Nanobody design against archaeal HypA

The starting design is a 112-residue nanobody (VHH) modelled against HypA, an archaeal nickel metallochaperone involved in hydrogenase maturation. Every structure and binding effect described here is calculated, and none has been measured.

Target sequence: MAYRVPTDEILVASIAAAIRDMEMIGSQRQFTDLVRDELHHIDPKYGITEERVRRVAINAGLVRVDVKTRDTGEILDITMCPVCSSRLKQIRGETIYRKVATIAKECPICSFSMRATRLVPVRYTFYNAYPRRPISKRDEQRTL

Starting nanobody: EVQLVESGGGLVQAGGSLRLSCVASGITLSLFATAWYRQPPGNERDWVATIVGENLKYADSVKGRFTVSRDNAKNTLYLQMNSLEPEDTATYYCWDNYHDIWGQGTLVTVSS

A model of the two together, with the target as the first chain:
Amino acid sequence: MAYRVPTDEILVASIAAAIRDMEMIGSQRQFTDLVRDELHHIDPKYGITEERVRRVAINAGLVRVDVKTRDTGEILDITMCPVCSSRLKQIRGETIYRKVATIAKECPICSFSMRATRLVPVRYTFYNAYPRRPISKRDEQRTL
Amino acid sequence: EVQLVESGGGLVQAGGSLRLSCVASGITLSLFATAWYRQPPGNERDWVATIVGENLKYADSVKGRFTVSRDNAKNTLYLQMNSLEPEDTATYYCWDNYHDIWGQGTLVTVSS
Repeated sequence: MAYRVPTDEILVASIAAAIRDMEMIGSQRQFTDLVRDELHHIDPKYGITEERVRRVAINAGLVRVDVKTRDTGEILDITMCPVCSSRLKQIRGETIYRKVATIAKECPICSFSMRATRLVPVRYTFYNAYPRRPISKRDEQRTL
Repeated sequence: EVQLVESGGGLVQAGGSLRLSCVASGITLSLFATAWYRQPPGNERDWVATIVGENLKYADSVKGRFTVSRDNAKNTLYLQMNSLEPEDTATYYCWDNYHDIWGQGTLVTVSS
């Protein structure tokens, strides 16, 4: 592969630039394409994956994610968040017989949660976590 | 190399306060999510609080008593603990989620 890998710092800055004037992005493909365009202004050899864009954007706090899921029906036994690959925390609760058991798993980073069964993400919507008040429409949103 | 170093633990009476610090090197804390966890004696590590960007989240057991903050100039994460209770006794760890790196921990003991 002849692609260059951006540093985390360059990628965070490029993601912030890509979403600067956006409130939401309805797909991973669109999001990644916007970020790739920003990276290519720096170096046209930069390569990036959808998974890395999603993980870095979430971990840097640049986006909040809404996730559509499919319920597998399988017993929940995973340890890593299927959305952002962060370590899941266990939510424990008392049963009616006062036994403590794991009743859910939740991501401490992106808040994705699952209860009795494993869920699989099927669609992502990304929301700008800090939508800025637009700099004047003349200055940022239109070229004149 | 990424390294996290916690400090500020000690012995305190119930109702007291402590401030824990976590100094990072090899990373910029403001770039990524970081968290505080604690491990009570003989128990598993429990989540305490997370900071992601400017968004703060707390475990229900510490809400209103604990506050996370970050000093970007010092590359340091803080945990301000007020109204401490004996059940807050634990080793407290800071955690860098993106690199999955833990500090060495700092012991907090709350006496009744």

Residues are numbered sequentially along each chain, without an antibody numbering scheme. The nanobody's CDR1 lies against a helical patch, with L31 on target E9 and V12, F32 between target D8, V12, V56, N59 and A60, and the A33 backbone hydrogen bonded to target N59. In CDR2, V52, E54 and K57 meet target I109, Y130 and S111, respectively. CDR3 stretches from target D8, reached by Y98, to target S86 and R87, reached by N97, W95 and D100. In the framework, W47 rests against target K89 and P108, while E44 and D46 pair with target R92. Each mutant is made from, and compared with, the working design, meaning the best one so far.

1. Y98R, in CDR3, is predicted to boost binding. The tyrosine hydrogen bonds to target D8 and the R55 backbone, and lies against V56 and N59. Arginine gives up most of this but forms a salt bridge with D8. Elsewhere, binder W95 gains contact with target I109 and F32 loses target V12. Pairing with the aspartate seems to outweigh both the lost aromatic contacts and the nearby positive charge of target R55. Y98R enters the working design.

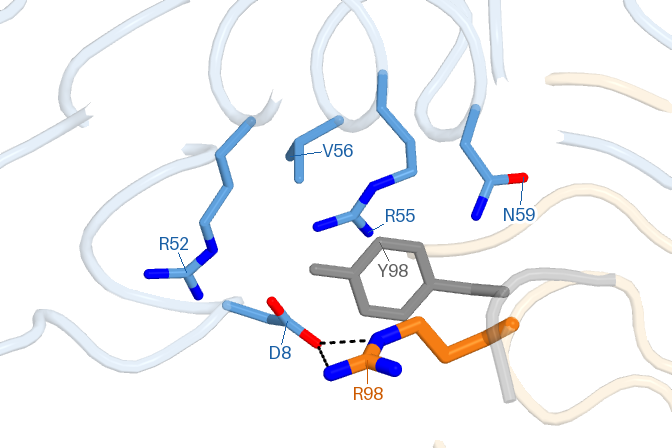
Y98R beside target D8, R52, R55, V56 and N59, with the old side chain in gray, the new one in orange and target residues in blue. These views use one predicted model apiece and draw its polar contacts as dashes; the text goes by what most predictions agree on, which may be fewer bonds.

2. T50Q, in CDR2, scores below the working design. Glutamine keeps the threonine's hydrogen bond to the backbone of target P108 and adds contact with that proline, while binder E44 and N97 gain interactions with target Q90 and N59. However, binder K57 loses its bond to target S111, W95 and N97 both leave target I109, and R98 approaches the like charge of target R52. The longer side chain may unsettle its neighbours around the P108–I109 loop. T50 stays.

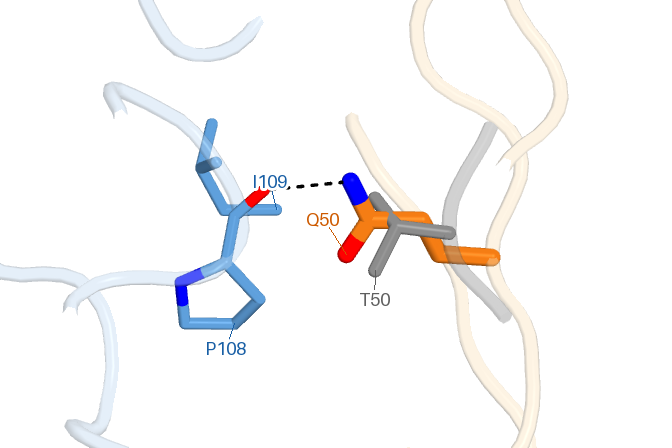
T50Q with target P108 and I109.

3. N97Y, in CDR3, is strongly disfavored by the calculation. The asparagine hydrogen bonds to both target N59 and S86 and touches I109, linking a helix to two loops. The mutant cannot be placed reliably on the target, so its contacts are unknown. A bulky ring is probably a poor replacement for a compact amide that serves two polar partners. The working design is unchanged.

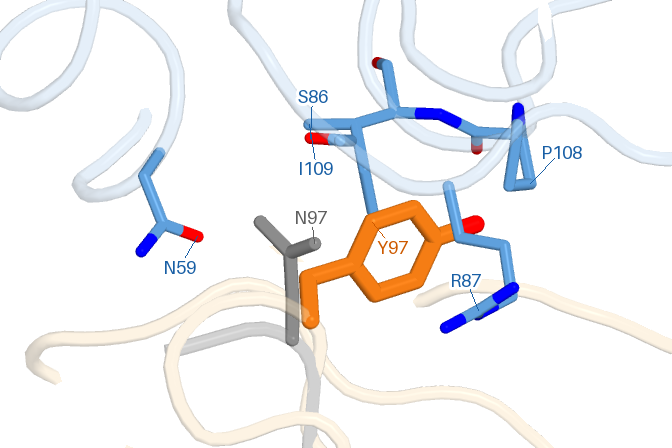
N97Y laid onto the earlier design's pose, with target N59, S86, R87, P108 and I109.

4. N97G is predicted to diminish binding sharply. Glycine only grazes target N59 and S86, where asparagine makes hydrogen bonds. Binder L31 also loses target V12, and R98 comes near target R52. Since removing the side chain is costly too, crowding alone cannot account for this position's sensitivity, and the amide's bonds probably matter in themselves. N97 is retained.

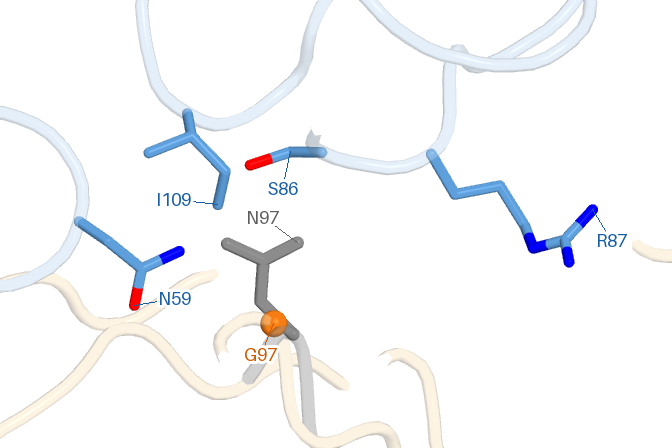
N97G with target N59, S86, R87 and I109.

5. D100L, in CDR3, scores far below the working design. The aspartate forms a salt bridge with R87 in a target loop, and the leucine mutant yields no dependable model of the complex. Leucine has a similar branched shape but no charge, which suggests that pairing with the arginine is what counts. D100 stays.

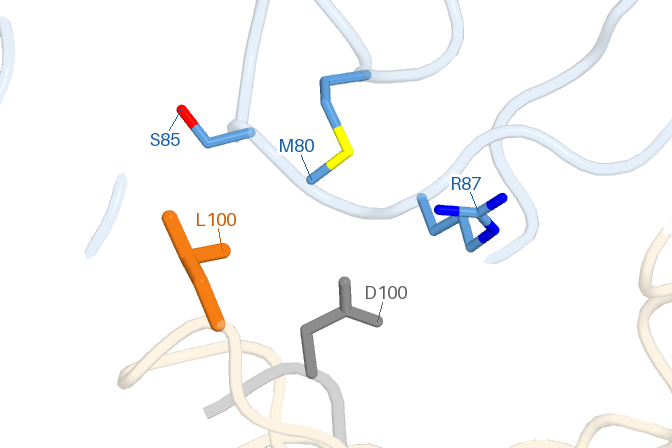
D100L with target M80, S85 and R87.

6. The calculation favors the CDR2 pair E54D/Y58G. Like glutamate, the shorter aspartate lies against target Y130 and hydrogen bonds to it through the backbone. Neither tyrosine nor glycine at 58 holds a consistent target contact. Farther off, binder F32 regains target V12 and N97 settles against target S86. The contacts at the substituted sites do not explain the gain, and neither substitution can be credited alone. Both join the working design.

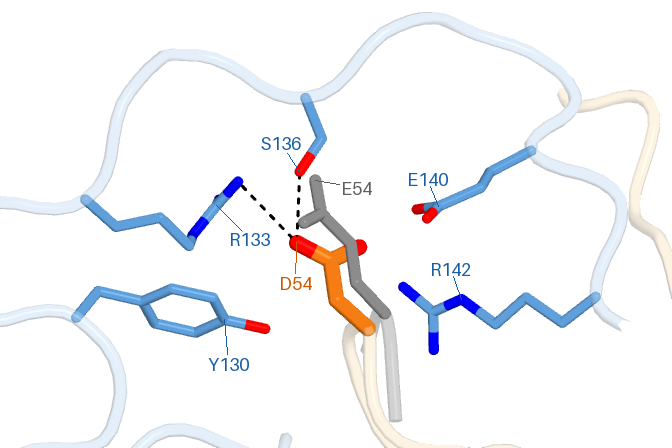
E54D, with the old binder laid onto the new pose, beside target Y130, R133, S136, E140 and R142.

7. A33E, in CDR1, is predicted to cause a large loss of binding. The alanine holds its backbone against target N59 through hydrogen bonds, with its methyl group touching I109. No reliable placement emerges for the mutant. So close an approach probably leaves little room for a longer side chain, particularly a charged one beside an isoleucine. A33 is kept.

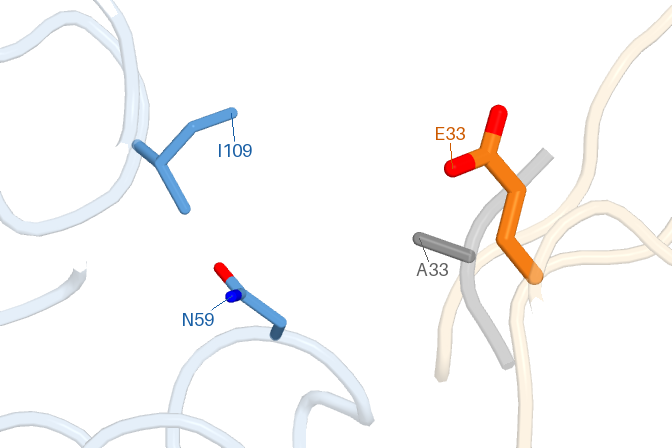
A33E with target N59 and I109.

8. L31F/W95N, spanning CDR1 and CDR3, is heavily disfavored by the calculation. In the working design, L31 meets target E9 and V12, and W95 covers target P108 and I109. The mutant's binding arrangement is too uncertain to read. Trading a broad indole for a small amide could strip nonpolar cover from the target loop, but that effect cannot be separated from the change at 31. Neither substitution is adopted.

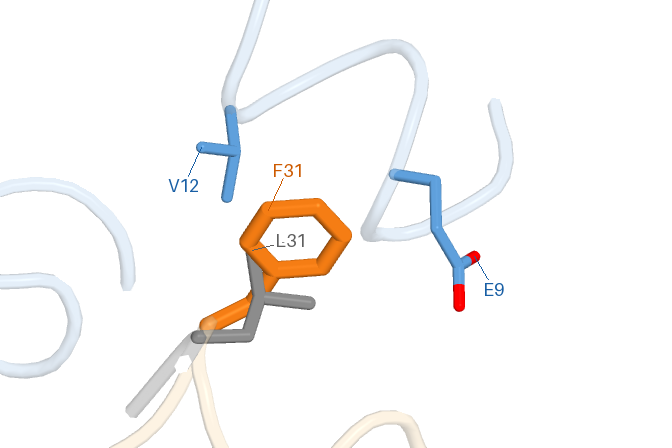
L31F with target E9 and V12.

9. D54L, in CDR2, scores about level with the working design. Leucine preserves both the backbone hydrogen bond and the contact with target Y130, although binder L31 and F32 slip off target V12 and F32 also leaves A60. A bond made through the main chain needs no particular side chain, which may be why the acid is dispensable. With no clear gain, D54 remains.

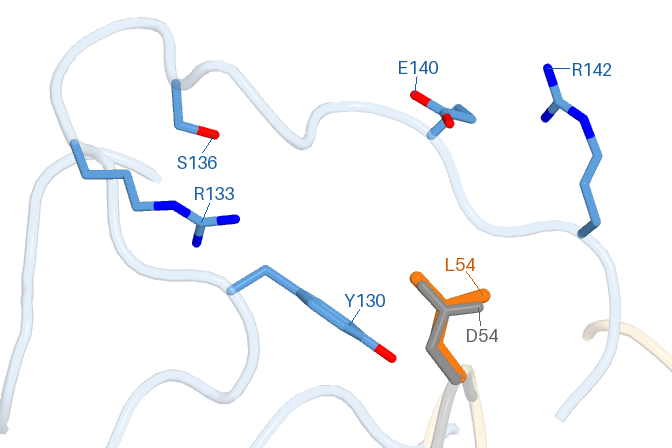
D54L with target Y130, R133, S136, E140 and R142.

10. A33H is predicted to diminish binding greatly. Alanine's bonds to target N59 and its contact with I109 have no readable counterpart, because the mutant does not settle into a trustworthy complex. Histidine and glutamate differ in charge and shape, but both are much larger than alanine, so lack of space is the simplest inference. A33 again stays.

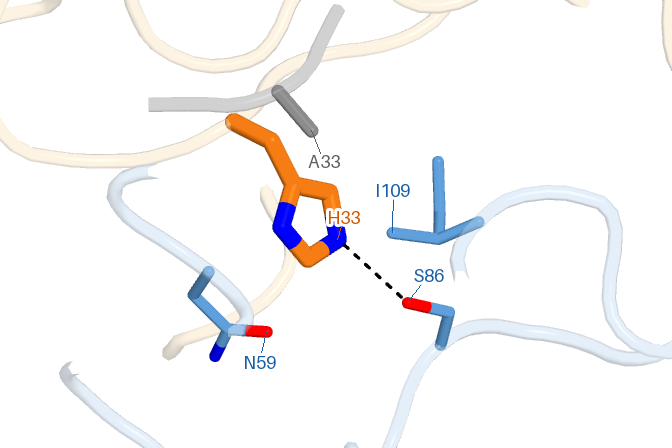
A33H with target N59, S86 and I109.

11. D54M/N55W, in CDR2, falls far below the working design in the calculation. Before the change, D54 engages target Y130 and binder N55 has no lasting target contact. Afterwards, the complex cannot be modelled with confidence. Position 54 tolerates leucine, which casts some suspicion on the bulky tryptophan, but neither substitution is tested alone. Both are dropped.

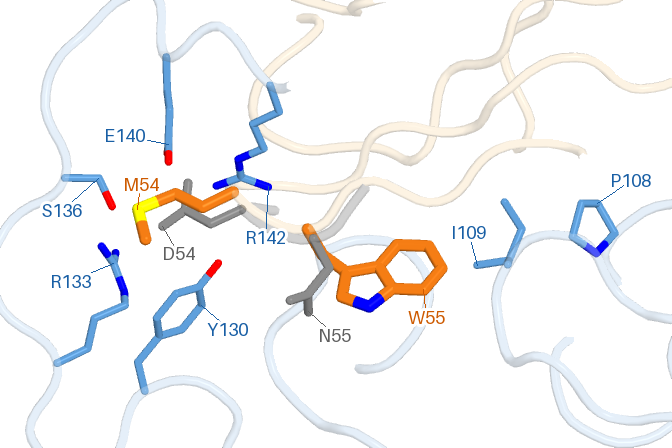
D54M/N55W laid onto the earlier design's pose, with target P108, I109, Y130, R133, S136, E140 and R142.

12. The calculation strongly disfavors K57L, in CDR2. The lysine hydrogen bonds to target S111 and to the backbone of P108 and I109, whereas the mutant has no credible docked position. A long side chain ending in an ammonium group suits such a cluster of oxygen atoms. Leucine is shorter and cannot donate these bonds, which likely explains the loss. K57 is retained.

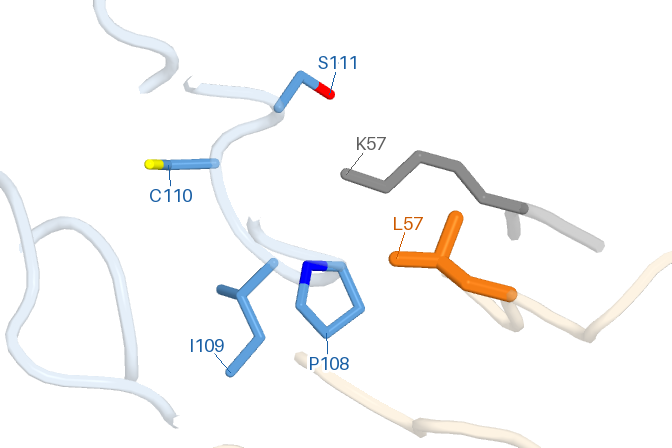
K57L with target P108, I109, C110 and S111.

13. L31Y, in CDR1, scores above the working design. Leucine touches target E9 and V12, while tyrosine trades E9 for A60 and keeps V12. Binder F32 loses target D8 and A33 loses one of its bonds to target N59, but R98 is no longer close to the like charge of target R55. The ring may fit the small nonpolar V12–A60 patch better, and reduced repulsion may also help. This result shows that an aromatic residue can fit at 31, making W95N the likelier liability in mutant 8. L31Y is carried forward.

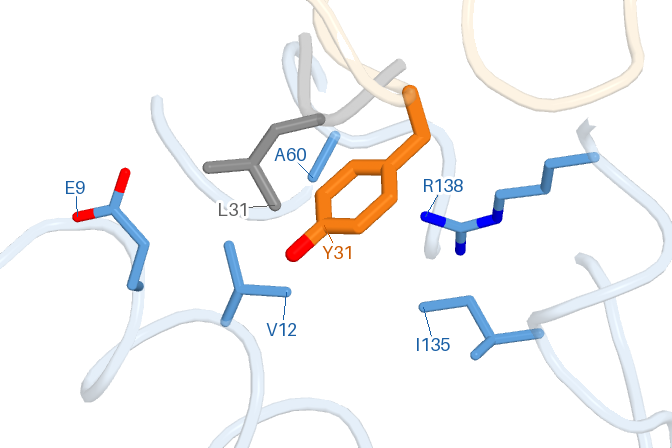
L31Y with target E9, V12, A60, I135 and R138.

14. G58L, in CDR2, is predicted to diminish binding. Glycine just brushes target L144, and leucine finds no stable partner. The larger changes are in CDR1: Y31 shifts from target V12 and A60 to E9, and F32 exchanges target V12 for D8, while A33 recovers a bond to target N59. Weaker cover of the nonpolar patch may be the cost, though the contacts do not show how position 58 brings this about. G58 stays.

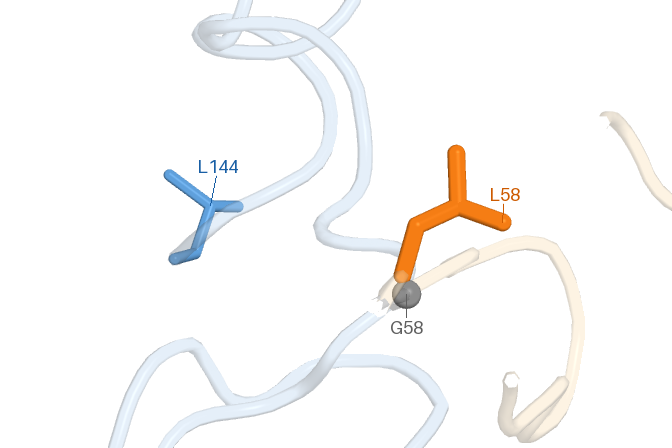
G58L with target L144.

15. N97S, in CDR3, scores far below the working design. Asparagine bonds to target N59 and S86 and lies against S86 and I109, but the serine mutant gives no convincing complex. Serine is polar, yet probably too short to span both partners. Together with the tyrosine and glycine results, this suggests a need for the amide's particular reach and hydrogen bonding. N97 is kept.

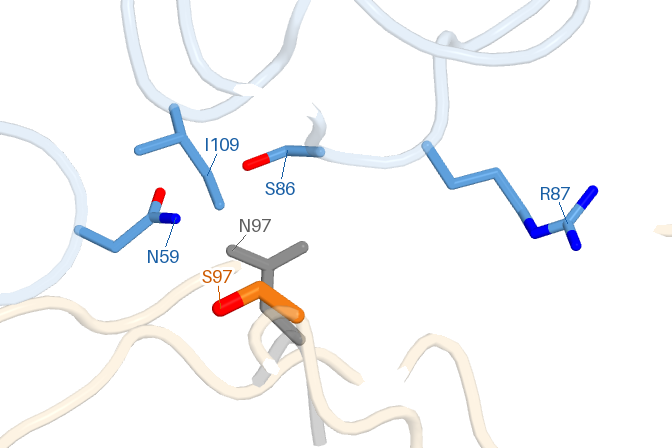
N97S with target N59, S86, R87 and I109.

The best design overall is mutant 13, which carries L31Y/E54D/Y58G/Y98R. It is predicted to bind far better than the starting nanobody, and its interface is modelled with confidence.

Final nanobody: EVQLVESGGGLVQAGGSLRLSCVASGITLSYFATAWYRQPPGNERDWVATIVGDNLKGADSVKGRFTVSRDNAKNTLYLQMNSLEPEDTATYYCWDNRHDIWGQGTLVTVSS

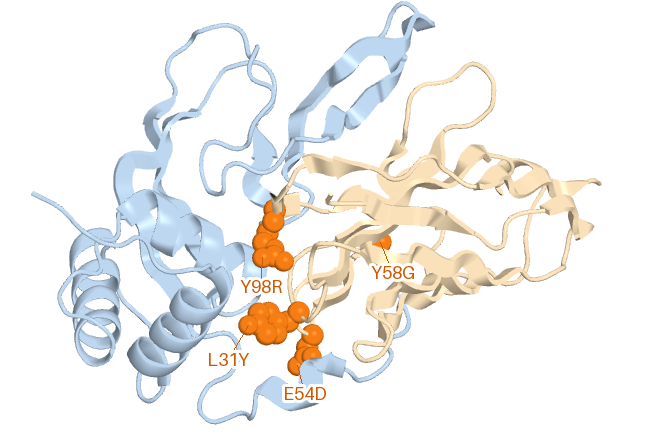
The whole final complex, with the target in pale blue, the binder in pale orange and side chains that differ from the start as orange spheres.

Against HypA, the predictions favor a binder that combines nonpolar cover with precisely placed polar groups. Aromatic residues at binder 31 and 32 cover target V12 and A60, and a small alanine at 33 lets the backbone meet target N59. Binder W47, V52 and W95 surround the target's P108–I109 loop, with T50 and K57 bonding to its backbone, and asparagine at 97 bridges target N59 and S86. The favored charge pairs are binder R98 with target D8 and binder D100 with target R87. The final model also pairs binder E44 with target R92 and lays binder L56 and residues 66–69 along the target's Q141–L144 tail, though no substitution tests these contacts.

Binder position 54 accepts an acid or leucine while keeping its backbone bond to target Y130, and glycine is preferred to leucine at 58. The predictions argue against enlarging binder 33 or 50, replacing the amide at 97, or putting a nonpolar residue at 57 or 100. Less certainly, since these changes come only in pairs, they also argue against shrinking W95 or adding bulk at binder 55.